The starting design is a nanobody that sits with its CDR2, its CDR3 and part of its framework against large ribosomal subunit protein uL23 from Hydrogenobaculum sp. All structures and binding outcomes described here are computed, not measured.

Target sequence: MRAPEEVIIRPIITEKTNRLMEDLNKYVFEVHKDANKHEIKHAVEKLFGVKVKAVNTLYARPRVKRTITRRGRVYGATRGYKKAIITLDKNSKIDFMSL

Starting nanobody: QVQLVESGGGLVQPGGSLRLSCAASGFTFDDSNFDALGWFRQAPGQGLEAVAAIFLESGYLWYADSVKGRFTISRDNSKNTLYLQMNSLRAEDTAVYYCAAYRWSIRRGRIIDFYWGQGTLVTVSS

Modelled complex:
């Protein structure tokens, strides 16, 4: 089984995902393309010390990135990526803005 | 070399306004190395509190509940500068305010790798 920090790549924070967090206790992450729901649940529980009620996965469309390097701008399409929507138990929360 | 320099702090009466600025160098706000730009604050004897953020990929603006409706975060990419407009200031807003550029680093088992500046003091007092 992959290390938890290999499975969970980053949180996805948008207006819509913030409403999911606030209203439905649902959290959205980009995850390793090969991760299954079992690995994802385990990783979230280990990394954040929470109890996961459900995991739903989907493949998200590529996003266009402009990367600025020391030598100039580079435009590239990213690959599509795997998202996970994590529903936490009602007594669990993750606060991404806490340090 | 990444550098963030805050300015615009000072003494203001309750109900007053201030605009904080954060000039960035060593990177541009279009840079994919960071997930967010934001403002944190630290009141005397307290821990660091997130105030407002811009999530760079989505453009989403986030505010702490304590400042919603009173503070506005914005940026000017041509000047490579982040702003915090603070209106209707209260005594509890007194703190050192820090500009930050940060990302989540799950590899460290948590949290945020970030750069921040020296801070600018905001004092709200009669």
């Amino acid at each position: 089984m992959r290390a938890p920090e290999e499975v969970i790549i980053r949180p996805i924070i948008t207006e819509k995902t913030n409403r999911l967090m606030e209203d439905l206790n649902k959290y959205v992450f980009e995850v390793h393309k090969d991760a299954n729901k079992h690995e994802i649940k385990h990783a979230v529980e280990k990394l954040f010390g929470v109890k996961v009620k459900a995991v739903n996965t989907l493949y998200a469309r590529p996003r266009v990135k402009r990367t600025i390097t020391r030598r100039g701008r580079v435009y590239g399409a990213t690959r599509g990526y795997k998202k996970a929507i994590i529903t936490l138990d009602k007594n669990s929360k993750i606060d991404f803005m806490s340090l | 070399q990444v550098q963030l320099v805050e300015s615009g702090g000072g003494l203001v009466q309750p109900g007053g306004s201030l605009r904080l600025s954060c000039a960035a160098s060593g990177f541009t706000f279009d840079d994919s190395n960071f997930d967010a730009l934001g403002w944190f604050r630290q009141a005397p004897g307290q821990g660091l509190e997130a105030v407002a953020a811009i999530f760079l990929e989505s453009g989403y603006l986030w505010y702490a509940d304590s400042v919603k409706g009173r503070f506005t975060i914005s940026r000017d990419n041509s000047k490579n500068t982040l702003y915090l407009q603070m209106n209707s200031l209260r005594a509890e807003d007194t703190a050192v305010y820090y500009c930050a550029a940060y990302r989540w680093s799950i590899r460290r088992g948590r949290i945020i790798d970030f750069y921040w500046g020296q801070g600018t003091l905001v004092t709200v007092s009669s």

Numbering runs sequentially along each chain and follows no antibody scheme. In CDR2, Phe55, Ser58 and Tyr60 together cover target Ile13, Thr14, Glu15 and Asn18, while Glu57 forms salt bridges with target Arg10 and Arg63. In CDR3, Trp104 lies against target Pro11 and Phe96, and Ile106 against target Glu5, Ile8, Ile9 and Leu47. Framework residues Phe40, Leu48, Ala50 and Trp62, with CDR3 Phe114, gather around Met97 and Leu99 in the target's tail. Each round edits the baseline, the best nanobody so far, and is judged against it.

Round 1 makes the edit F55L, replacing a ring that rests on target Ile13 and Met97. The predicted effect is strongly negative. The variant cannot be placed reliably on the target, which suggests that leucine, though hydrophobic, is a poor substitute for a broad, flat ring here.

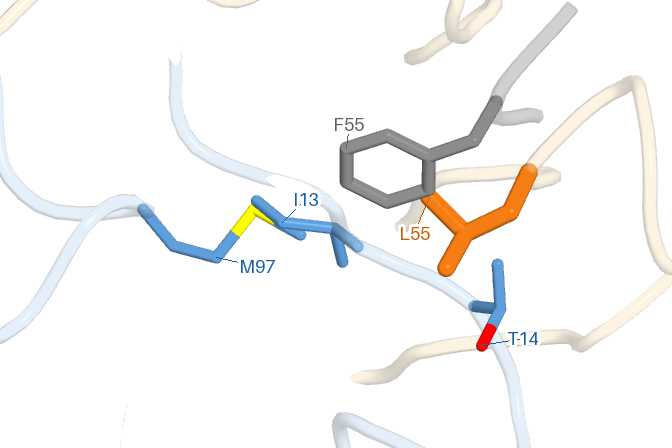
F55L is shown with the old side chain in gray, the new one in orange, and target Ile13, Thr14 and Met97 in blue. Throughout, dashed lines are the polar contacts of just the one model drawn; only those that persist from model to model count as bonds in the text.

Round 2 tries F55I at the same contact with target Ile13 and Met97. Its predicted effect is negative, and again no dependable pose emerges. Isoleucine branches closer to the backbone than leucine, but it probably shares the drawback of lacking the ring's reach and surface.

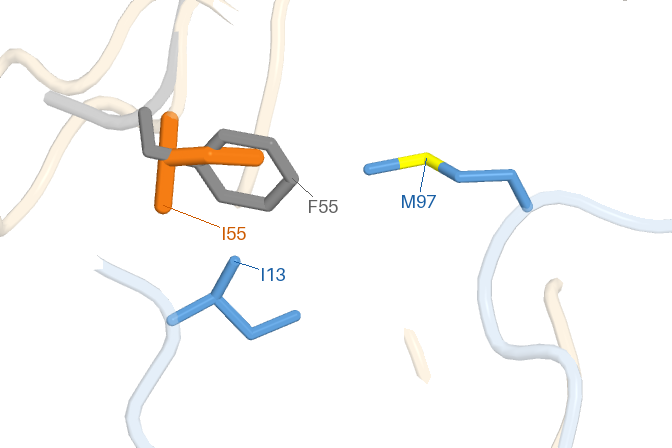
F55I is shown beside target Ile13 and Met97.

In round 3, Y60R/I112M alters a tyrosine that spans target Ile13, Thr14, Glu15 and Asn18, hydrogen bonding to the last, and a CDR3 isoleucine with no consistent partner. A large negative effect is predicted. The binding mode becomes uncertain. Losing the well-packed tyrosine is the likelier cause, although the edits are not separated.

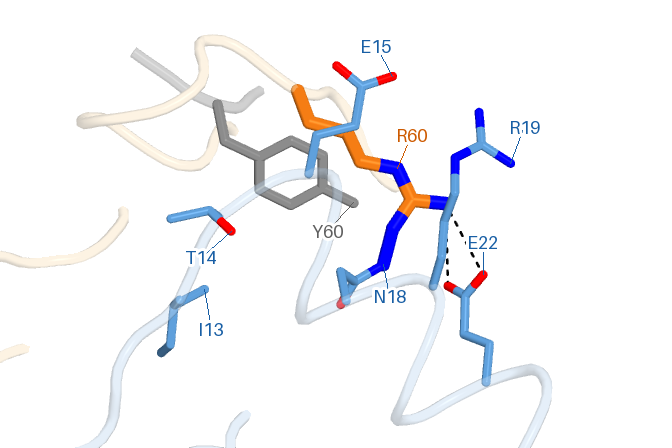
Y60R is shown with target Ile13, Thr14, Glu15, Asn18, Arg19 and Glu22.

Round 4, Y60N/W104Y, changes the same tyrosine along with the tryptophan lying on target Pro11 and Phe96. The predicted effect is sharply negative, and the complex has no well-defined arrangement. Both side chains shrink, so reduced packing in either loop could be responsible.

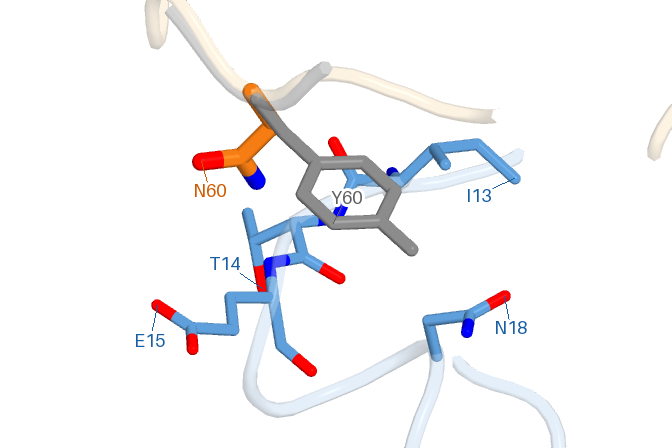
Y60N is shown near target Ile13, Thr14, Glu15 and Asn18, with the variant laid onto the baseline's pose.

Round 5 applies R107L to a CDR3 arginine that only grazes target Glu5. The predicted effect is neutral, and the edit is not kept. Leucine does pack against Glu5, but this contact seems to be worth no more than the arginine it replaces.

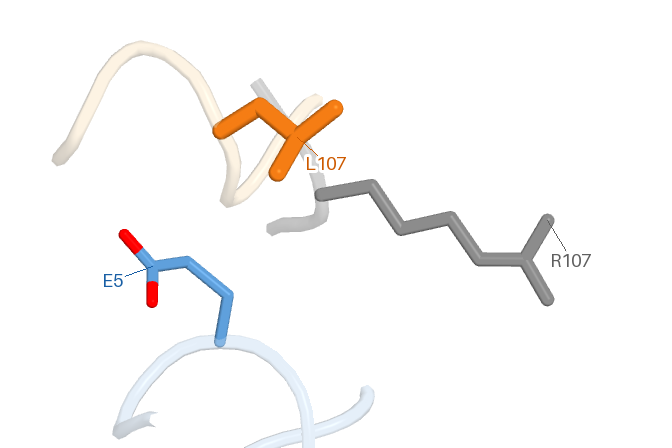
R107L is shown next to target Glu5.

In round 6, F55Y adds a hydroxyl to the ring touching target Ile13 and Met97. The predicted effect is positive, and the variant becomes the baseline. Tyr55 keeps target Ile13, but both it and binder Trp62 lose target Met97. Meanwhile binder Phe40, Trp104 and Ile111 gain target Met97, Arg10 and Phe48, respectively. The benefit may come from keeping a ring while the interface settles a little differently.

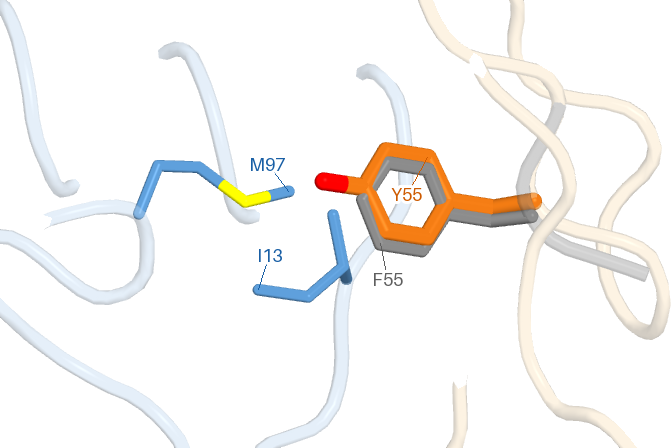
F55Y is shown with target Ile13 and Met97.

Round 7 combines R107H/I112W, at the arginine skimming target Glu5 and an isoleucine that now touches target Phe96. The pair has a positive predicted effect and is carried forward. His107 has no lasting contact, whereas Trp112 packs against target Pro11, Ile13 and Phe96 and hydrogen bonds to the Phe96 backbone. Binder Trp104 trades target Ile13 for Phe48 and a hydrogen bond to the Ile9 backbone, and binder Trp62 regains target Met97. The new indole, offering both nonpolar surface and an NH donor, is a plausible contributor, though neither edit is tested alone.

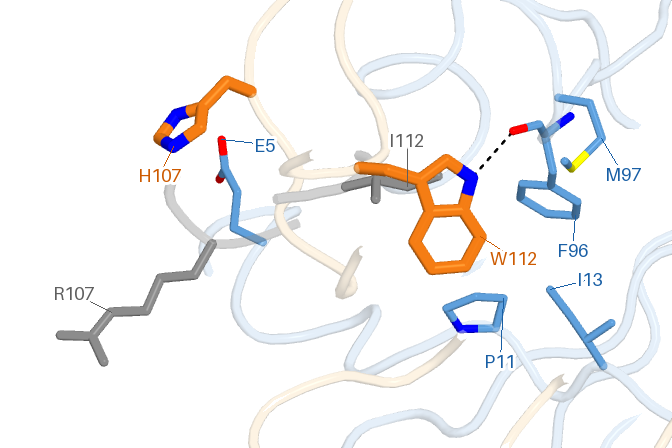
R107H/I112W is shown among target Glu5, Pro11, Ile13, Phe96 and Met97.

Round 8, Y60S/F114M, replaces the tyrosine over target Ile13, Thr14, Glu15 and Asn18 and the phenylalanine on target Leu99. The predicted effect is strongly negative. Met114 still reaches Leu99, while Ser60 retains only Thr14 and the hydrogen bond to Asn18. Binder Trp112 also loses target Ile13. The result suggests that the hydrogen bond cannot stand in for the ring, although the methionine may share the blame.

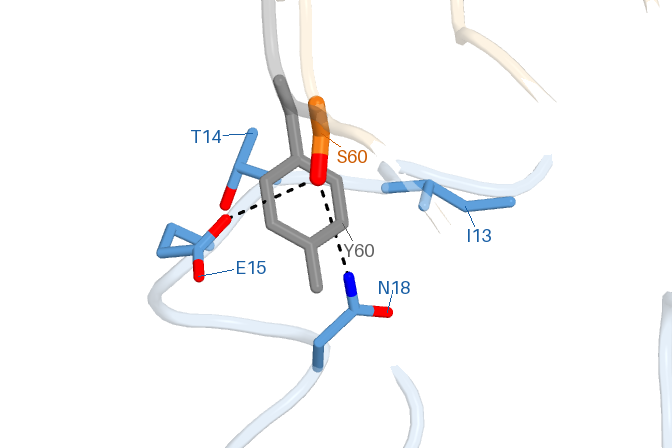
Y60S is shown against target Ile13, Thr14, Glu15 and Asn18.

Round 9 introduces Y55I/I111L at residues touching target Ile13 and Phe48, respectively. Here the predicted effect is negative. Both contacts survive and Leu111 adds target Phe96, while binder Ala50 loses target Met97. These shifts do not clearly explain the decline, but it agrees with the earlier cost of isoleucine at position 55.

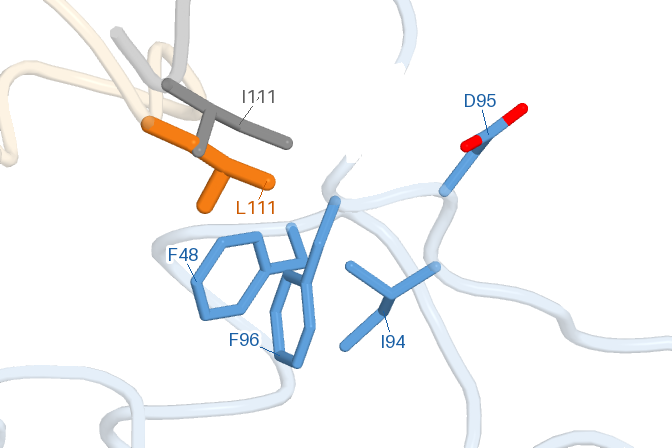
I111L is shown near target Phe48, Ile94, Asp95 and Phe96.

In round 10, Y55L/Y60F edits both CDR2 tyrosines that meet target Ile13, the second of which also bonds to target Asn18. A negative effect is predicted. Leu55 touches target Ile13 and Met97, and Phe60 keeps the tyrosine's packing without its hydrogen bond. Given round 1, the missing ring at position 55 is a reasonable suspect.

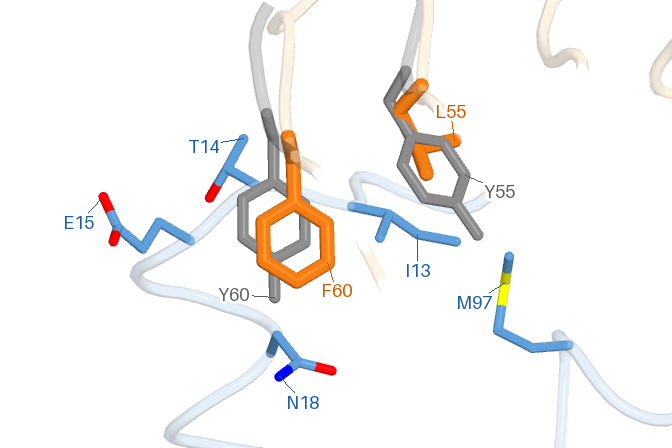
Y55L/Y60F is shown with target Ile13, Thr14, Glu15, Asn18 and Met97.

Round 11, Y60S/Y102R, changes the tyrosine bonded to target Asn18 and a CDR3 tyrosine in marginal contact with target Met97. The predicted effect is negative by a wide margin. No reliable pose is found. Removing the ring at position 60 probably hurts, and a charge near the nonpolar methionine may add to the cost.

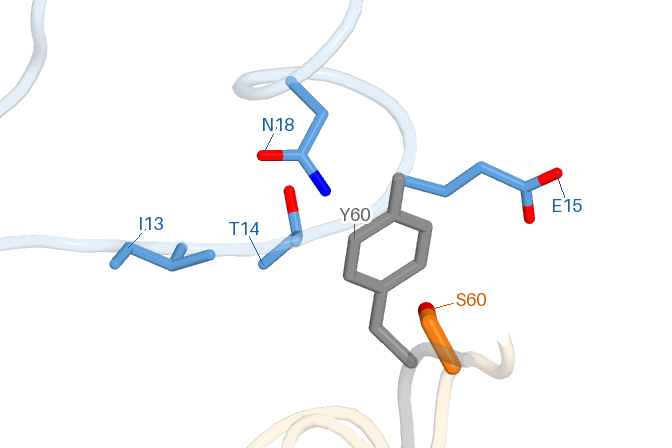
Y60S is shown beside target Ile13, Thr14, Glu15 and Asn18.

Round 12 tests Y55F/Y60G, again at the two rings on target Ile13. The predicted effect is heavily negative. Phe55 holds that contact, but Gly60 hardly reaches target Ile13 and Thr14. New salt bridges join binder Asp35 to target Arg10 and binder Lys68 to target Glu22. They apparently cannot offset the loss of a whole side chain together with the reversal of round 6.

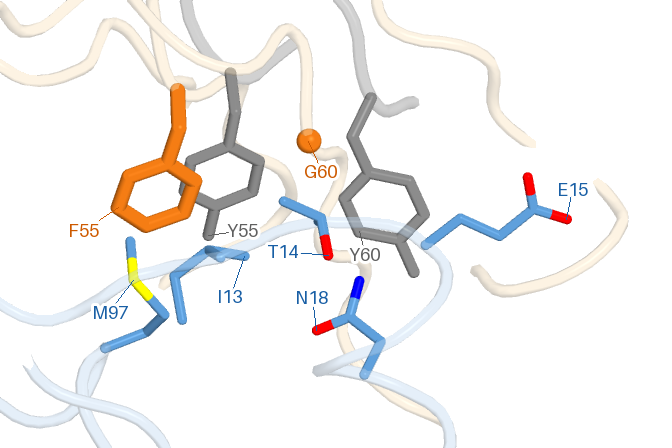
Y55F/Y60G is shown with target Ile13, Thr14, Glu15, Asn18 and Met97.

In round 13, Y102T/I111D replaces the tyrosine brushing target Met97 and the isoleucine resting on target Phe48. The pair has a large negative predicted effect. Neither new residue holds a contact, and binder Ile106 also loses Phe48. Aspartate is costly to bury against a nonpolar ring, which may explain part of the drop.

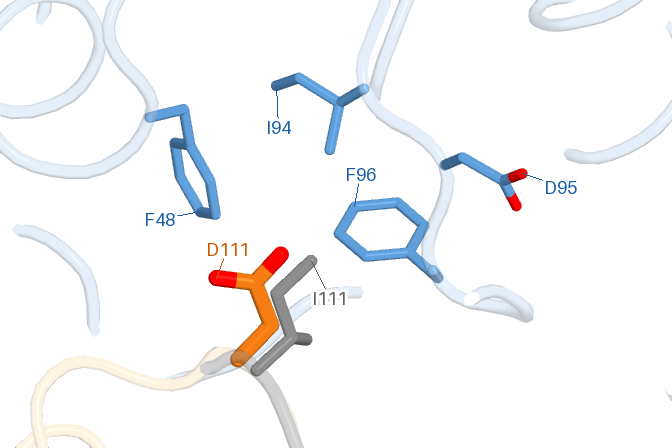
I111D is shown near target Phe48, Ile94, Asp95 and Phe96.

Round 14, S58N/W112M, alters a serine that touches target Thr14 and bonds to the Ile13 backbone, plus the tryptophan on target Pro11, Ile13 and Phe96. The predicted effect is negative. Asn58 keeps the hydrogen bond but loses Thr14, and Met112 retains only packing with Phe96. Thinner contact at either site could account for this.

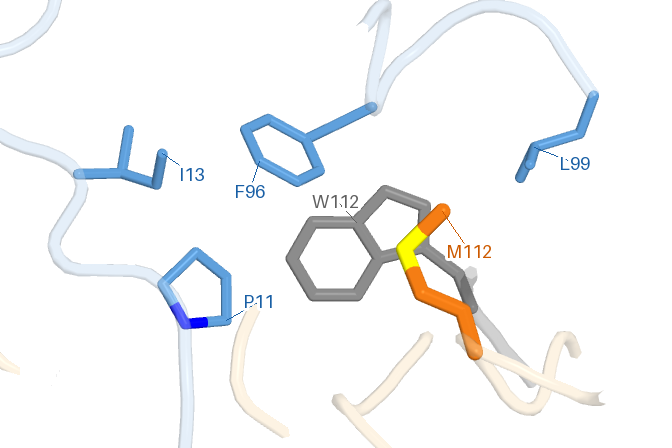
W112M is shown among target Pro11, Ile13, Phe96 and Leu99.

Round 15 uses E57D to shorten the acid paired with target Arg10. Essentially no change is predicted, so the baseline keeps its glutamate. Asp57 forms the same salt bridge, suggesting that charge matters more here than length.

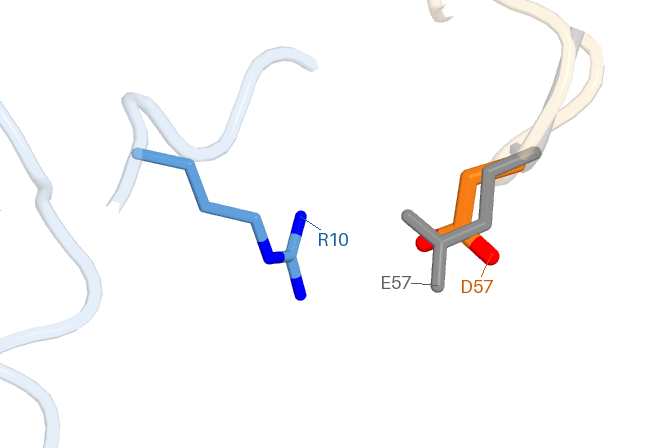
E57D is shown facing target Arg10.

In round 16, S58A/Y60F removes the hydroxyls that bond to the target's Ile13 backbone and Asn18. The predicted effect is positive, and both edits enter the baseline. Ala58 still touches target Thr14 and Phe60 still covers target Ile13, Thr14, Glu15 and Asn18, although binder Ile106 loses target Leu47 and Phe48. No added contact explains the gain. Perhaps one or both hydrogen bonds fail to repay the cost of taking a hydroxyl out of water.

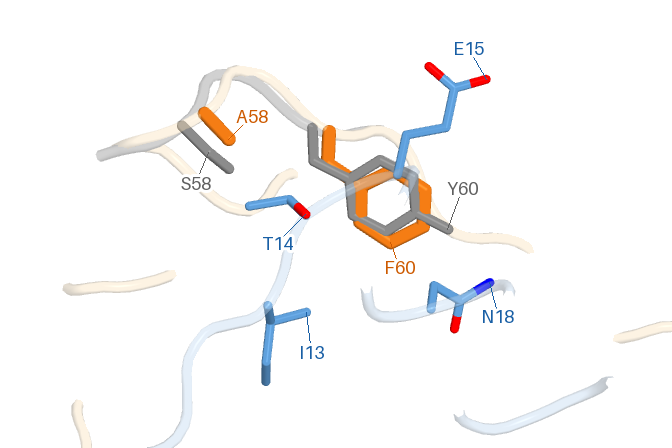
S58A/Y60F is shown against target Ile13, Thr14, Glu15 and Asn18.

Round 17, Y55W/E57R, changes the tyrosine on target Ile13 and the glutamate paired with target Arg10. The predicted effect comes out negative. Trp55 keeps Ile13, but Arg57 puts a positive charge right beside Arg10. Binder Phe40 and Trp112 lose target Met97 and Ile13, respectively. Charge repulsion, the bulkier ring or both may be at fault.

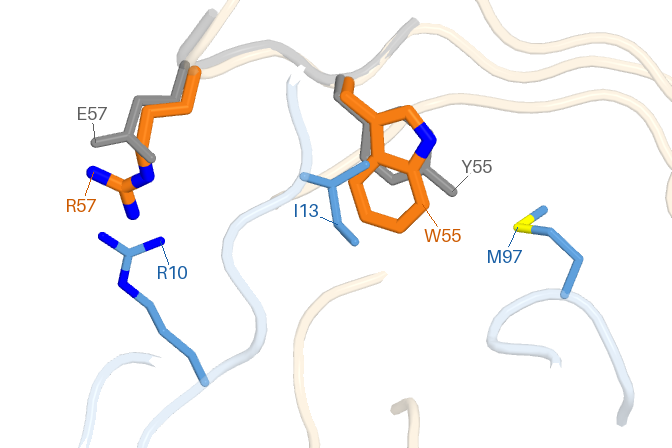
Y55W/E57R is shown with target Arg10, Ile13 and Met97.

The best design overall comes from round 16 and carries F55Y/S58A/Y60F/R107H/I112W. Its predicted binding is far better than that of the start, and its interface is modelled with moderate confidence.

Final nanobody: QVQLVESGGGLVQPGGSLRLSCAASGFTFDDSNFDALGWFRQAPGQGLEAVAAIYLEAGFLWYADSVKGRFTISRDNSKNTLYLQMNSLRAEDTAVYYCAAYRWSIHRGRIWDFYWGQGTLVTVSS

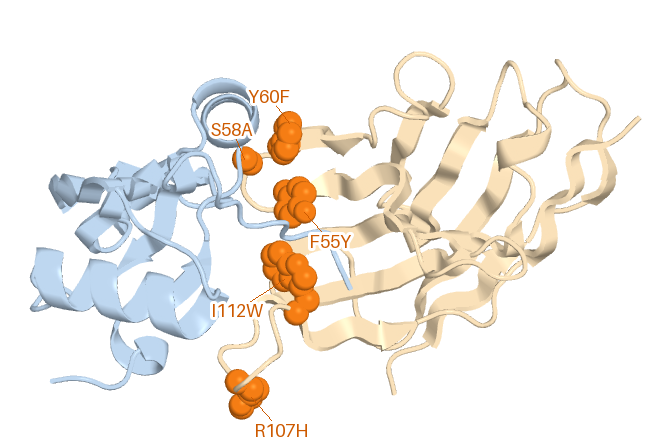
The final complex is shown with the target in pale blue, the nanobody in pale orange, and side chains that differ from the start as orange spheres.

Against this target, the predictions favor aromatic side chains around its loop residue Ile13: tyrosine at binder position 55, phenylalanine at 60 alongside a small alanine at 58, and tryptophan at 112, which also bonds to the backbone of target Phe96. At position 60 the ring appears to matter more than the hydrogen bond. An acid of either length at binder position 57 suits target Arg10. The remaining support is largely hydrophobic, with binder Trp104 on target Pro11, Phe48 and Phe96, binder Ile111 on target Phe48, and the framework and binder Phe114 around target Met97 and Leu99. Binder position 107 seems tolerant. The predictions disfavor leucine or isoleucine at 55 and, on the evidence of paired edits only, any loss of the ring at 60, a positive charge at 57, an acid at 111 and methionine in place of tryptophan at 112.